# Substitutions in a helical minibinder against a Marinitoga CheW-like domain

The surface covered by this binder, on a CheW-like domain-containing protein from Marinitoga, consisted mostly of β-strands, with a helix near the target's N-terminus at one side. It offered aromatic and aliphatic side chains, scattered charges and backbone groups available for hydrogen bonding. The 65-residue minibinder lay across it as two helices.

Target sequence: MKKNPFKELKKVILLKEKIEYYVVFKADEITYALKTDNIKEFIPASEKKDLPNTPEFIVGVVTQNNQPITLIDLNRLLSEKFQEYNKDNIIINFEFEKKNYGFFTNKIIDVIPVEQMALNDVGDEMQEFYFVENTFSLENEIVLIINVEKILKNK

Starting binder: HKTRQEQLNELAWRLHYAARDTRVRKGLASGGDRERLAREEAELRRQLREVLEEIDEVAREIGRQ

Every verdict on binding here came from a computed assessment of a predicted structure, and nothing was measured. Each variant was built on, and compared with, the best design up to that point, called the baseline. All substitutions were in the binder.

## R20Y and R60E

In the first helix, Arg20 rested on the target's Tyr21, close to the like charge of its Lys16. In the second, Arg60 lay against the target's Asp88. The prediction was that making R20Y and R60E would severely compromise binding.

The variant could not be placed reliably, so its contacts were unknown. Glutamate beside Asp88 may have introduced repulsion, although the tyrosine could also have fitted poorly.

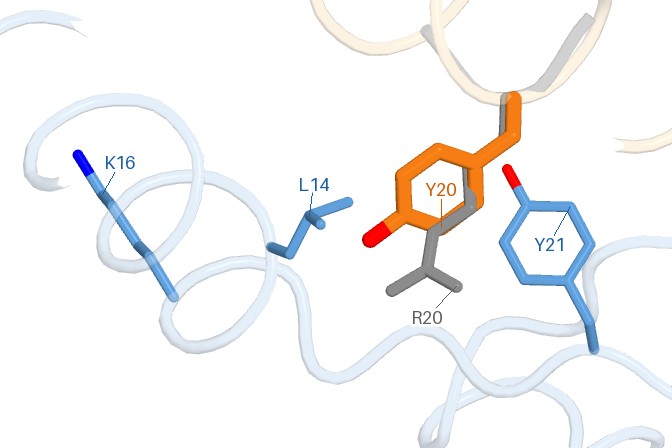
R20Y near target Leu14, Lys16 and Tyr21, with the old side chain in gray, the new one in orange and the target's residues in blue. Dashes in these pictures mark polar contacts in a single prediction; a bond that most other predictions lack is treated as absent in the text.

## R23F and R45I

Arg23 touched the target's Ile19 and Pro113. Arg45 formed a salt bridge to target Asp110, hydrogen-bonded to the backbone of Val111 and leaned on Ile112. Swapped into the baseline, R23F and R45I greatly impaired predicted binding.

No convincing complex emerged. Isoleucine can make neither of Arg45's polar interactions, which was a plausible cause, though its effect could not be separated from that of the phenylalanine.

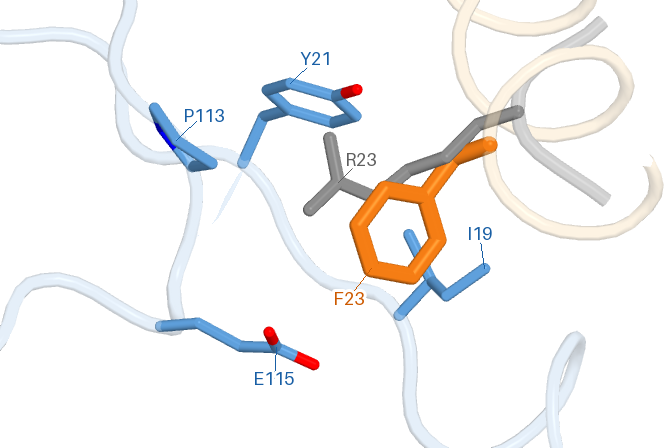
R23F with target Ile19, Tyr21, Pro113 and Glu115.

## I55D and G63K

Ile55 sat against the target's Phe42 and Ile90, while Gly63 only grazed its Lys87 and Asp88. The binder received I55D and G63K, and the computed outcome was a steep decline in binding.

The binding mode became uncertain. Pressing a carboxylate against hydrophobic side chains strips it of water with little in return, making Asp55 the likelier culprit.

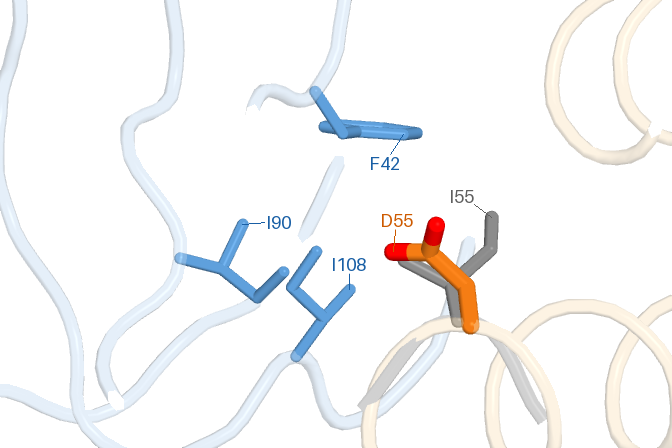
I55D, overlaid on the earlier design's pose, with target Phe42, Ile90 and Ile108.

## G27F and I55V

Gly27 just reached Leu15 in the target's helix, and Ile55 covered the target's Phe42 and Ile90. Introducing G27F and I55V gave a large drop in modelled binding.

There was no trustworthy arrangement to inspect. A phenyl ring may have been too bulky for the glycine's place, or valine, one carbon smaller than isoleucine, may have left the hydrophobic contact underfilled.

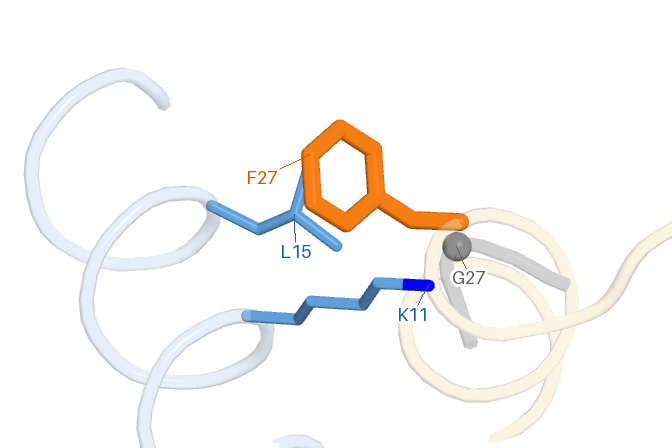
G27F, superposed on the earlier design's pose, beside target Lys11 and Leu15.

## R23F and L48F

Leu48 contacted the target's Val111, and Arg23 lay over its Ile19 and Pro113. Together, R23F and L48F were predicted to be strongly affinity-reducing.

The binder again had no well-defined position. Both variants containing Phe23 had now fared badly, which cast suspicion on it, but an aromatic ring at position 48 could equally have crowded Val111.

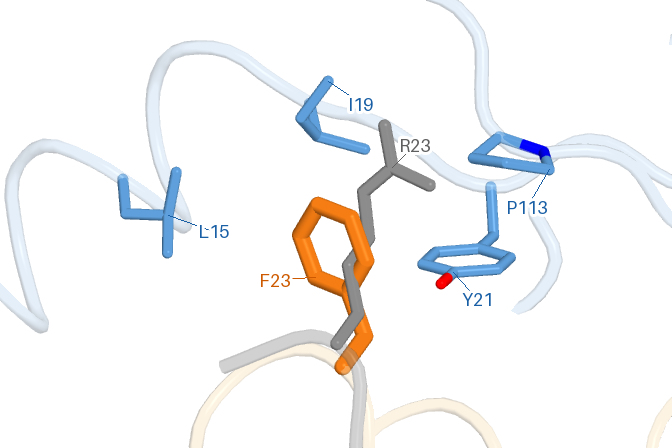
R23F among target Leu15, Ile19, Tyr21 and Pro113.

## H16Y and I62E

His16 lay against the target's Tyr21 and Val111, and Ile62 against its Pro44. The variant with H16Y and I62E was expected to bind far more weakly than the baseline.

Tyr16 kept both of the histidine's partners and added target Thr36, whereas Glu62 scarcely reached Pro44. Losing the nonpolar cover on that proline was the most visible explanation, though the larger ring at position 16 may have carried its own cost.

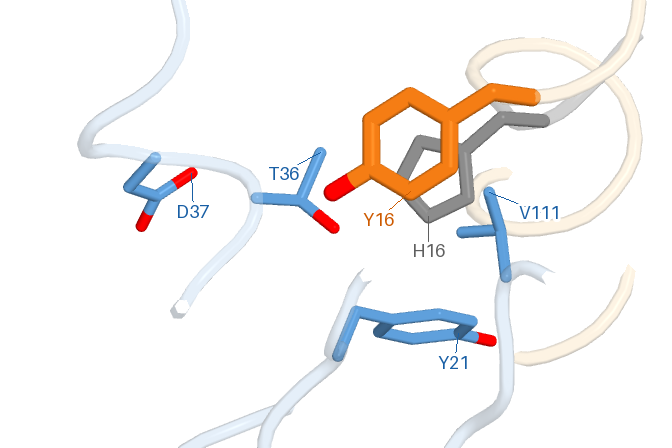
H16Y with target Tyr21, Thr36, Asp37 and Val111.

## Q5N and V51A

Gln5 rested on the target's Pro44, while Val51 had no consistent contact with the target. If Q5N and V51A were made, the calculation indicated, binding would be greatly improved. Both were carried forward into the baseline.

Asn5 stayed on Pro44 and gained a hydrogen bond to the backbone of target Phe42, a residue whose backbone the binder's Asn9 also engaged. The shorter side chain probably presented its amide at a better distance. Ala51 remained off the interface, but an indirect contribution through the binder's own helices could not be excluded.

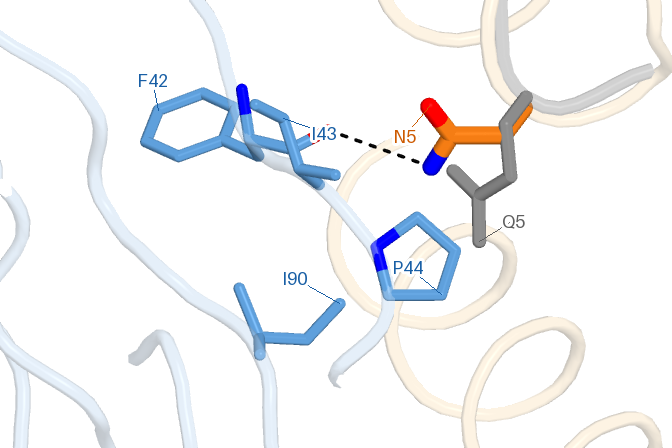
Q5N beside target Phe42, Ile43, Pro44 and Ile90.

## N9E and L48V

Asn9 both touched the target's Phe42 and hydrogen-bonded to its backbone, and Leu48 met target Val111. Placed in the new baseline, N9E and L48V sharply weakened computed binding.

The docking was too uncertain to interpret. A charged glutamate side chain cannot donate a hydrogen bond as asparagine does, and valine has less reach than leucine, so either could have loosened the interface.

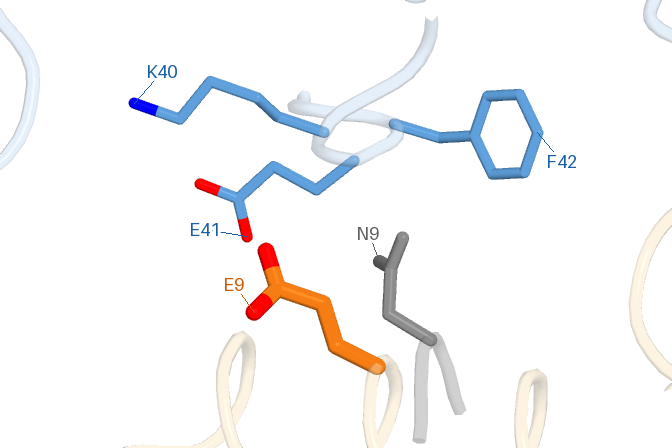
N9E, laid over the earlier design's pose, with target Lys40, Glu41 and Phe42.

## W13M and L52N

Trp13 spanned the target's Thr36, Ile39 and Phe42, and Leu52 had contacted its Ile108 and Asp110 in the starting complex. With W13M and L52N, the result was a large decline in predicted binding.

No dependable placement was found. Each substitution reduced the nonpolar surface of one helix, and together they probably hollowed out the centre of the interface.

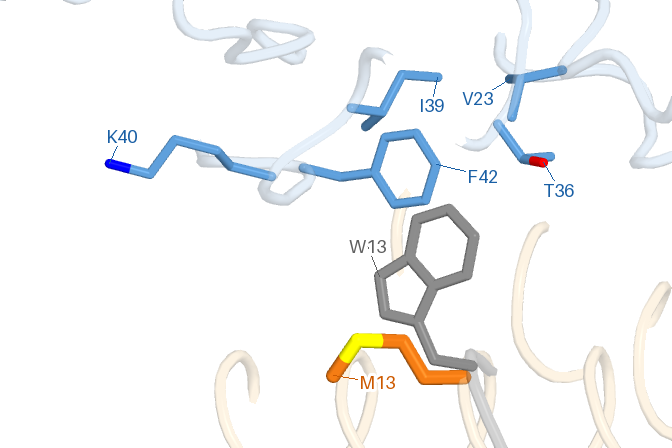
W13M, overlaid on the earlier design's pose, with target Val23, Thr36, Ile39, Lys40 and Phe42.

## L28M and Q65K

In this baseline Leu28 touched the target's Ile13, and the terminal Gln65 had no lasting partner on the target. Introducing L28M and Q65K produced no appreciable shift in modelled binding, and neither was kept.

Met28 settled on target Val12, while Lys65 brushed target Lys87. One modest hydrophobic contact had apparently been traded for another.

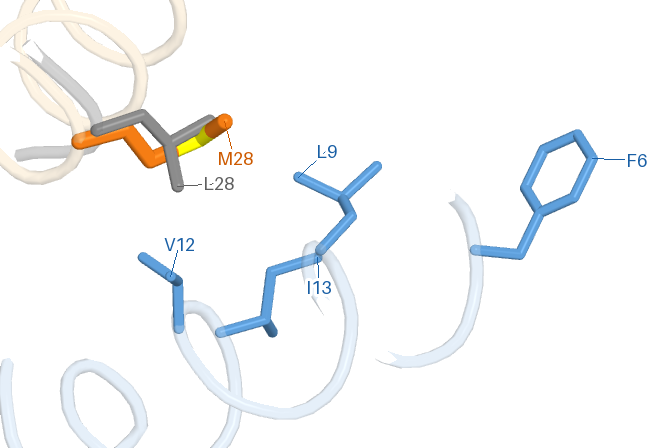
L28M near target Phe6, Leu9, Val12 and Ile13.

## G27A and D56N

Gly27 now made no persistent target contact, while Asp56 hydrogen-bonded to the backbone of target Ile108. G27A and D56N were computed to be affinity-enhancing as a pair, and both joined the baseline.

Ala27 lightly touched target Leu15, and Asn56 retained the backbone bond while also resting against target Lys107. Elsewhere, the binder's Arg49 lost its salt bridge to Asp110 and its Ile55 lost contact with Ile90, so contacts alone did not clearly explain the gain. Alanine may have steadied the helix, or a neutral amide may have suited the strand better than a carboxylate.

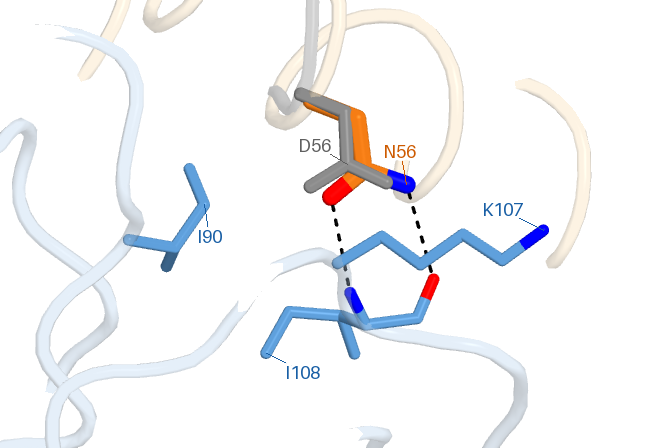
D56N with target Ile90, Lys107 and Ile108.

## L28V and L52K

Leu28 lay on the target's Val12, and Leu52 nestled among its Phe42, Ile108 and Asp110. Making L28V and L52K would, by the prediction, badly compromise binding.

The model offered no credible complex. Despite the nearby aspartate, lysine probably paid heavily for bringing a charge against Phe42 and Ile108. Valine, a poorer helix former than leucine, may have added to the cost.

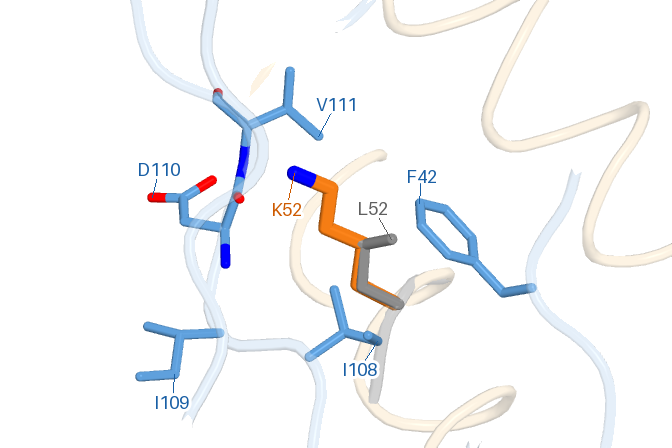
L52K, superposed on the earlier design's pose, with target Phe42, Ile108, Ile109, Asp110 and Val111.

## H16N and L28Y

His16 contacted the target's Tyr21 and Val111, and Leu28 its Val12. Swapped into the baseline, H16N and L28Y left predicted binding essentially unaltered and were not retained.

Asn16 only skimmed the histidine's partners. Tyr28 lay against target Glu8 and Val12 and hydrogen-bonded to their backbones, while the binder's Arg20 gained a hydrogen bond to target Thr36. Gains may have offset losses, or neither may have mattered much.

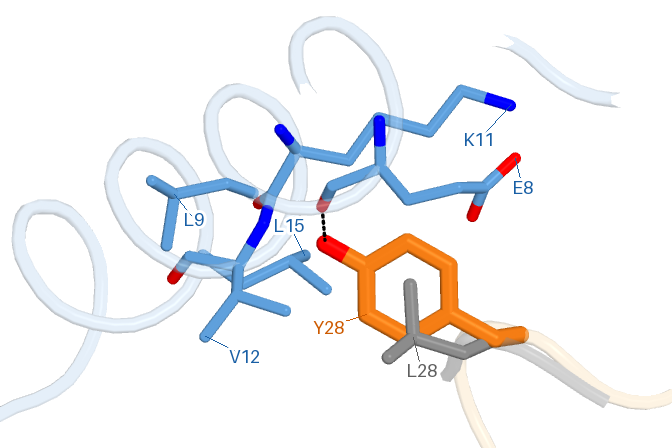
L28Y beside target Glu8, Leu9, Lys11, Val12 and Leu15.

## R20K and L28A

Arg20 leaned on the target's Tyr21, and Leu28 on its Val12. After R20K and L28A, computed binding showed no real change, and the baseline stood.

Lys20 preserved the contact with Tyr21, presumably because its long aliphatic stem could stand in for arginine's. Ala28 no longer held on to the target, suggesting that the leucine had contributed little.

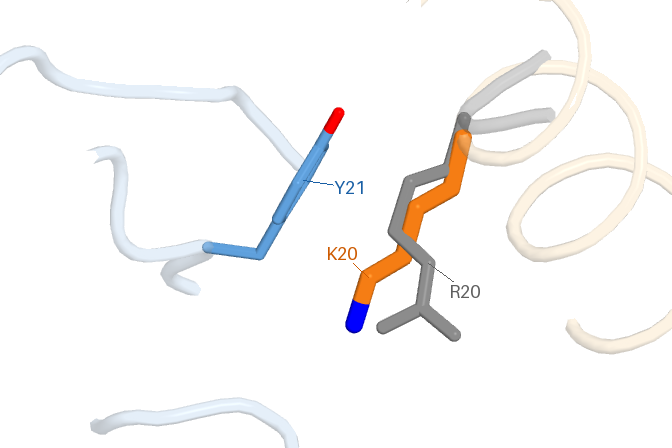
R20K next to target Tyr21.

## L28E and R60V

Leu28 touched the target's Val12, and Arg60 its loop residue Asp88. The variant carrying L28E and R60V was expected to bind on a par with the baseline, which it did not replace.

Glu28 met target Ile13, and Val60 made only glancing contact with Asp88. Arg60 therefore looked dispensable, so the earlier loss with R20Y and R60E more likely reflected the added negative charge or the tyrosine.

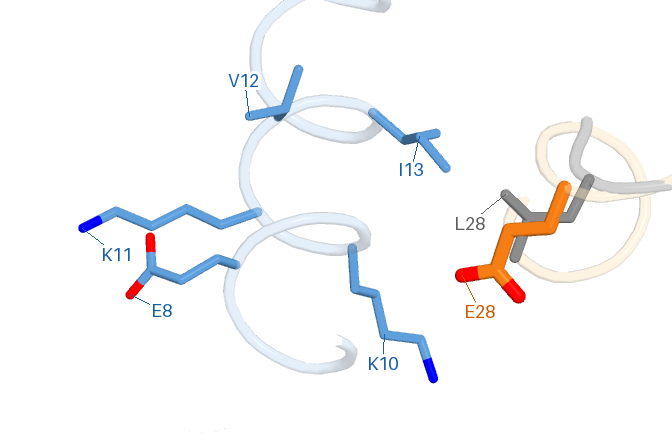
L28E with target Glu8, Lys10, Lys11, Val12 and Ile13.

## N5M and L52K

Asn5 hydrogen-bonded to the backbone of target Phe42 and touched Pro44, while Leu52 contacted the target's Phe42, Ile108 and Asp110. Introducing N5M and L52K brought a severe decline in predicted binding.

The variant's position on the target was unresolved. Methionine could not reproduce the amide's hydrogen bond, and lysine again faced a largely hydrophobic site. Both may have hurt, and neither was tested alone.

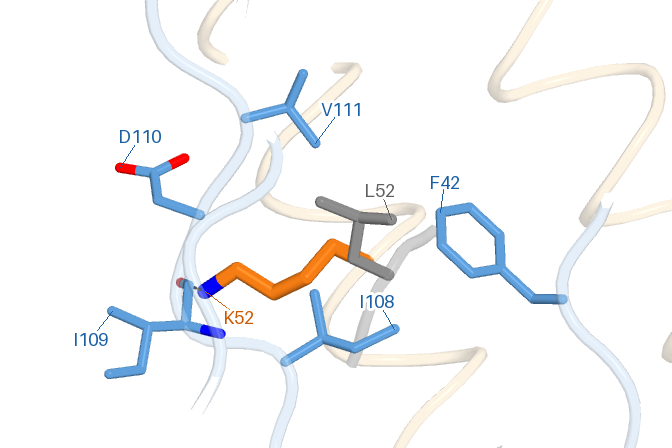
L52K among target Phe42, Ile108, Ile109, Asp110 and Val111.

## The design with Q5N, G27A, V51A and D56N

The best design overall carried these four substitutions and was predicted to bind far better than the starting binder, with a confidently modelled interface.

Final binder: HKTRNEQLNELAWRLHYAARDTRVRKALASGGDRERLAREEAELRRQLREALEEINEVAREIGRQ

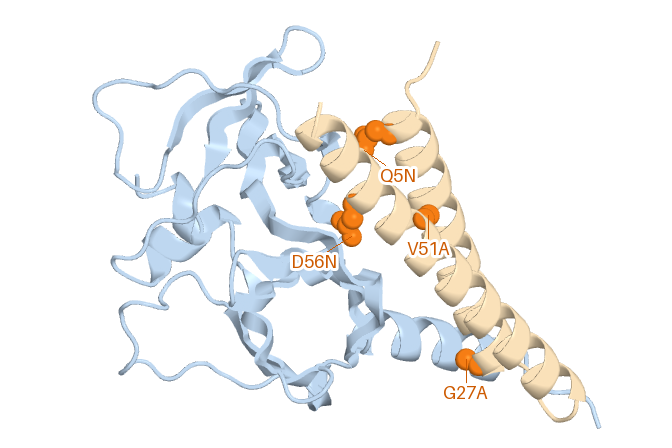
The whole final complex, with the target in pale blue, the binder in pale orange and the side chains that differ from the start as orange spheres.

## What this target asked of a binder

The predictions favored a hydrophobic centre, with binder Trp13, Leu52 and Ile55 around the target's Phe42, binder Leu48 on its Val111, and binder Ala59 and Ile62 on its Pro44. Around that centre they favored polar groups able to reach the target's backbone: short amides at binder positions 5 and 9 for Phe42 and at 56 for Ile108, and Arg45 for Val111, with a salt bridge to Asp110 as well.

The binder's edges were more forgiving. Position 28 accepted methionine, tyrosine, alanine and glutamate, position 20 lysine, and position 60 valine, all without predicted gain. Alanine suited position 27, and asparagine was tolerated at 16 alongside Tyr28.

The predictions argued against charged or polar residues at binder positions 52, 55 and 62, against resizing Leu48 or shrinking Trp13, and against removing the backbone-binding side chains. Aromatic replacements at 16, 20, 23 and 27, and glutamate at 60, also appeared only in poorly rated variants. Since substitutions always came in pairs, each of these single-position preferences remained an inference.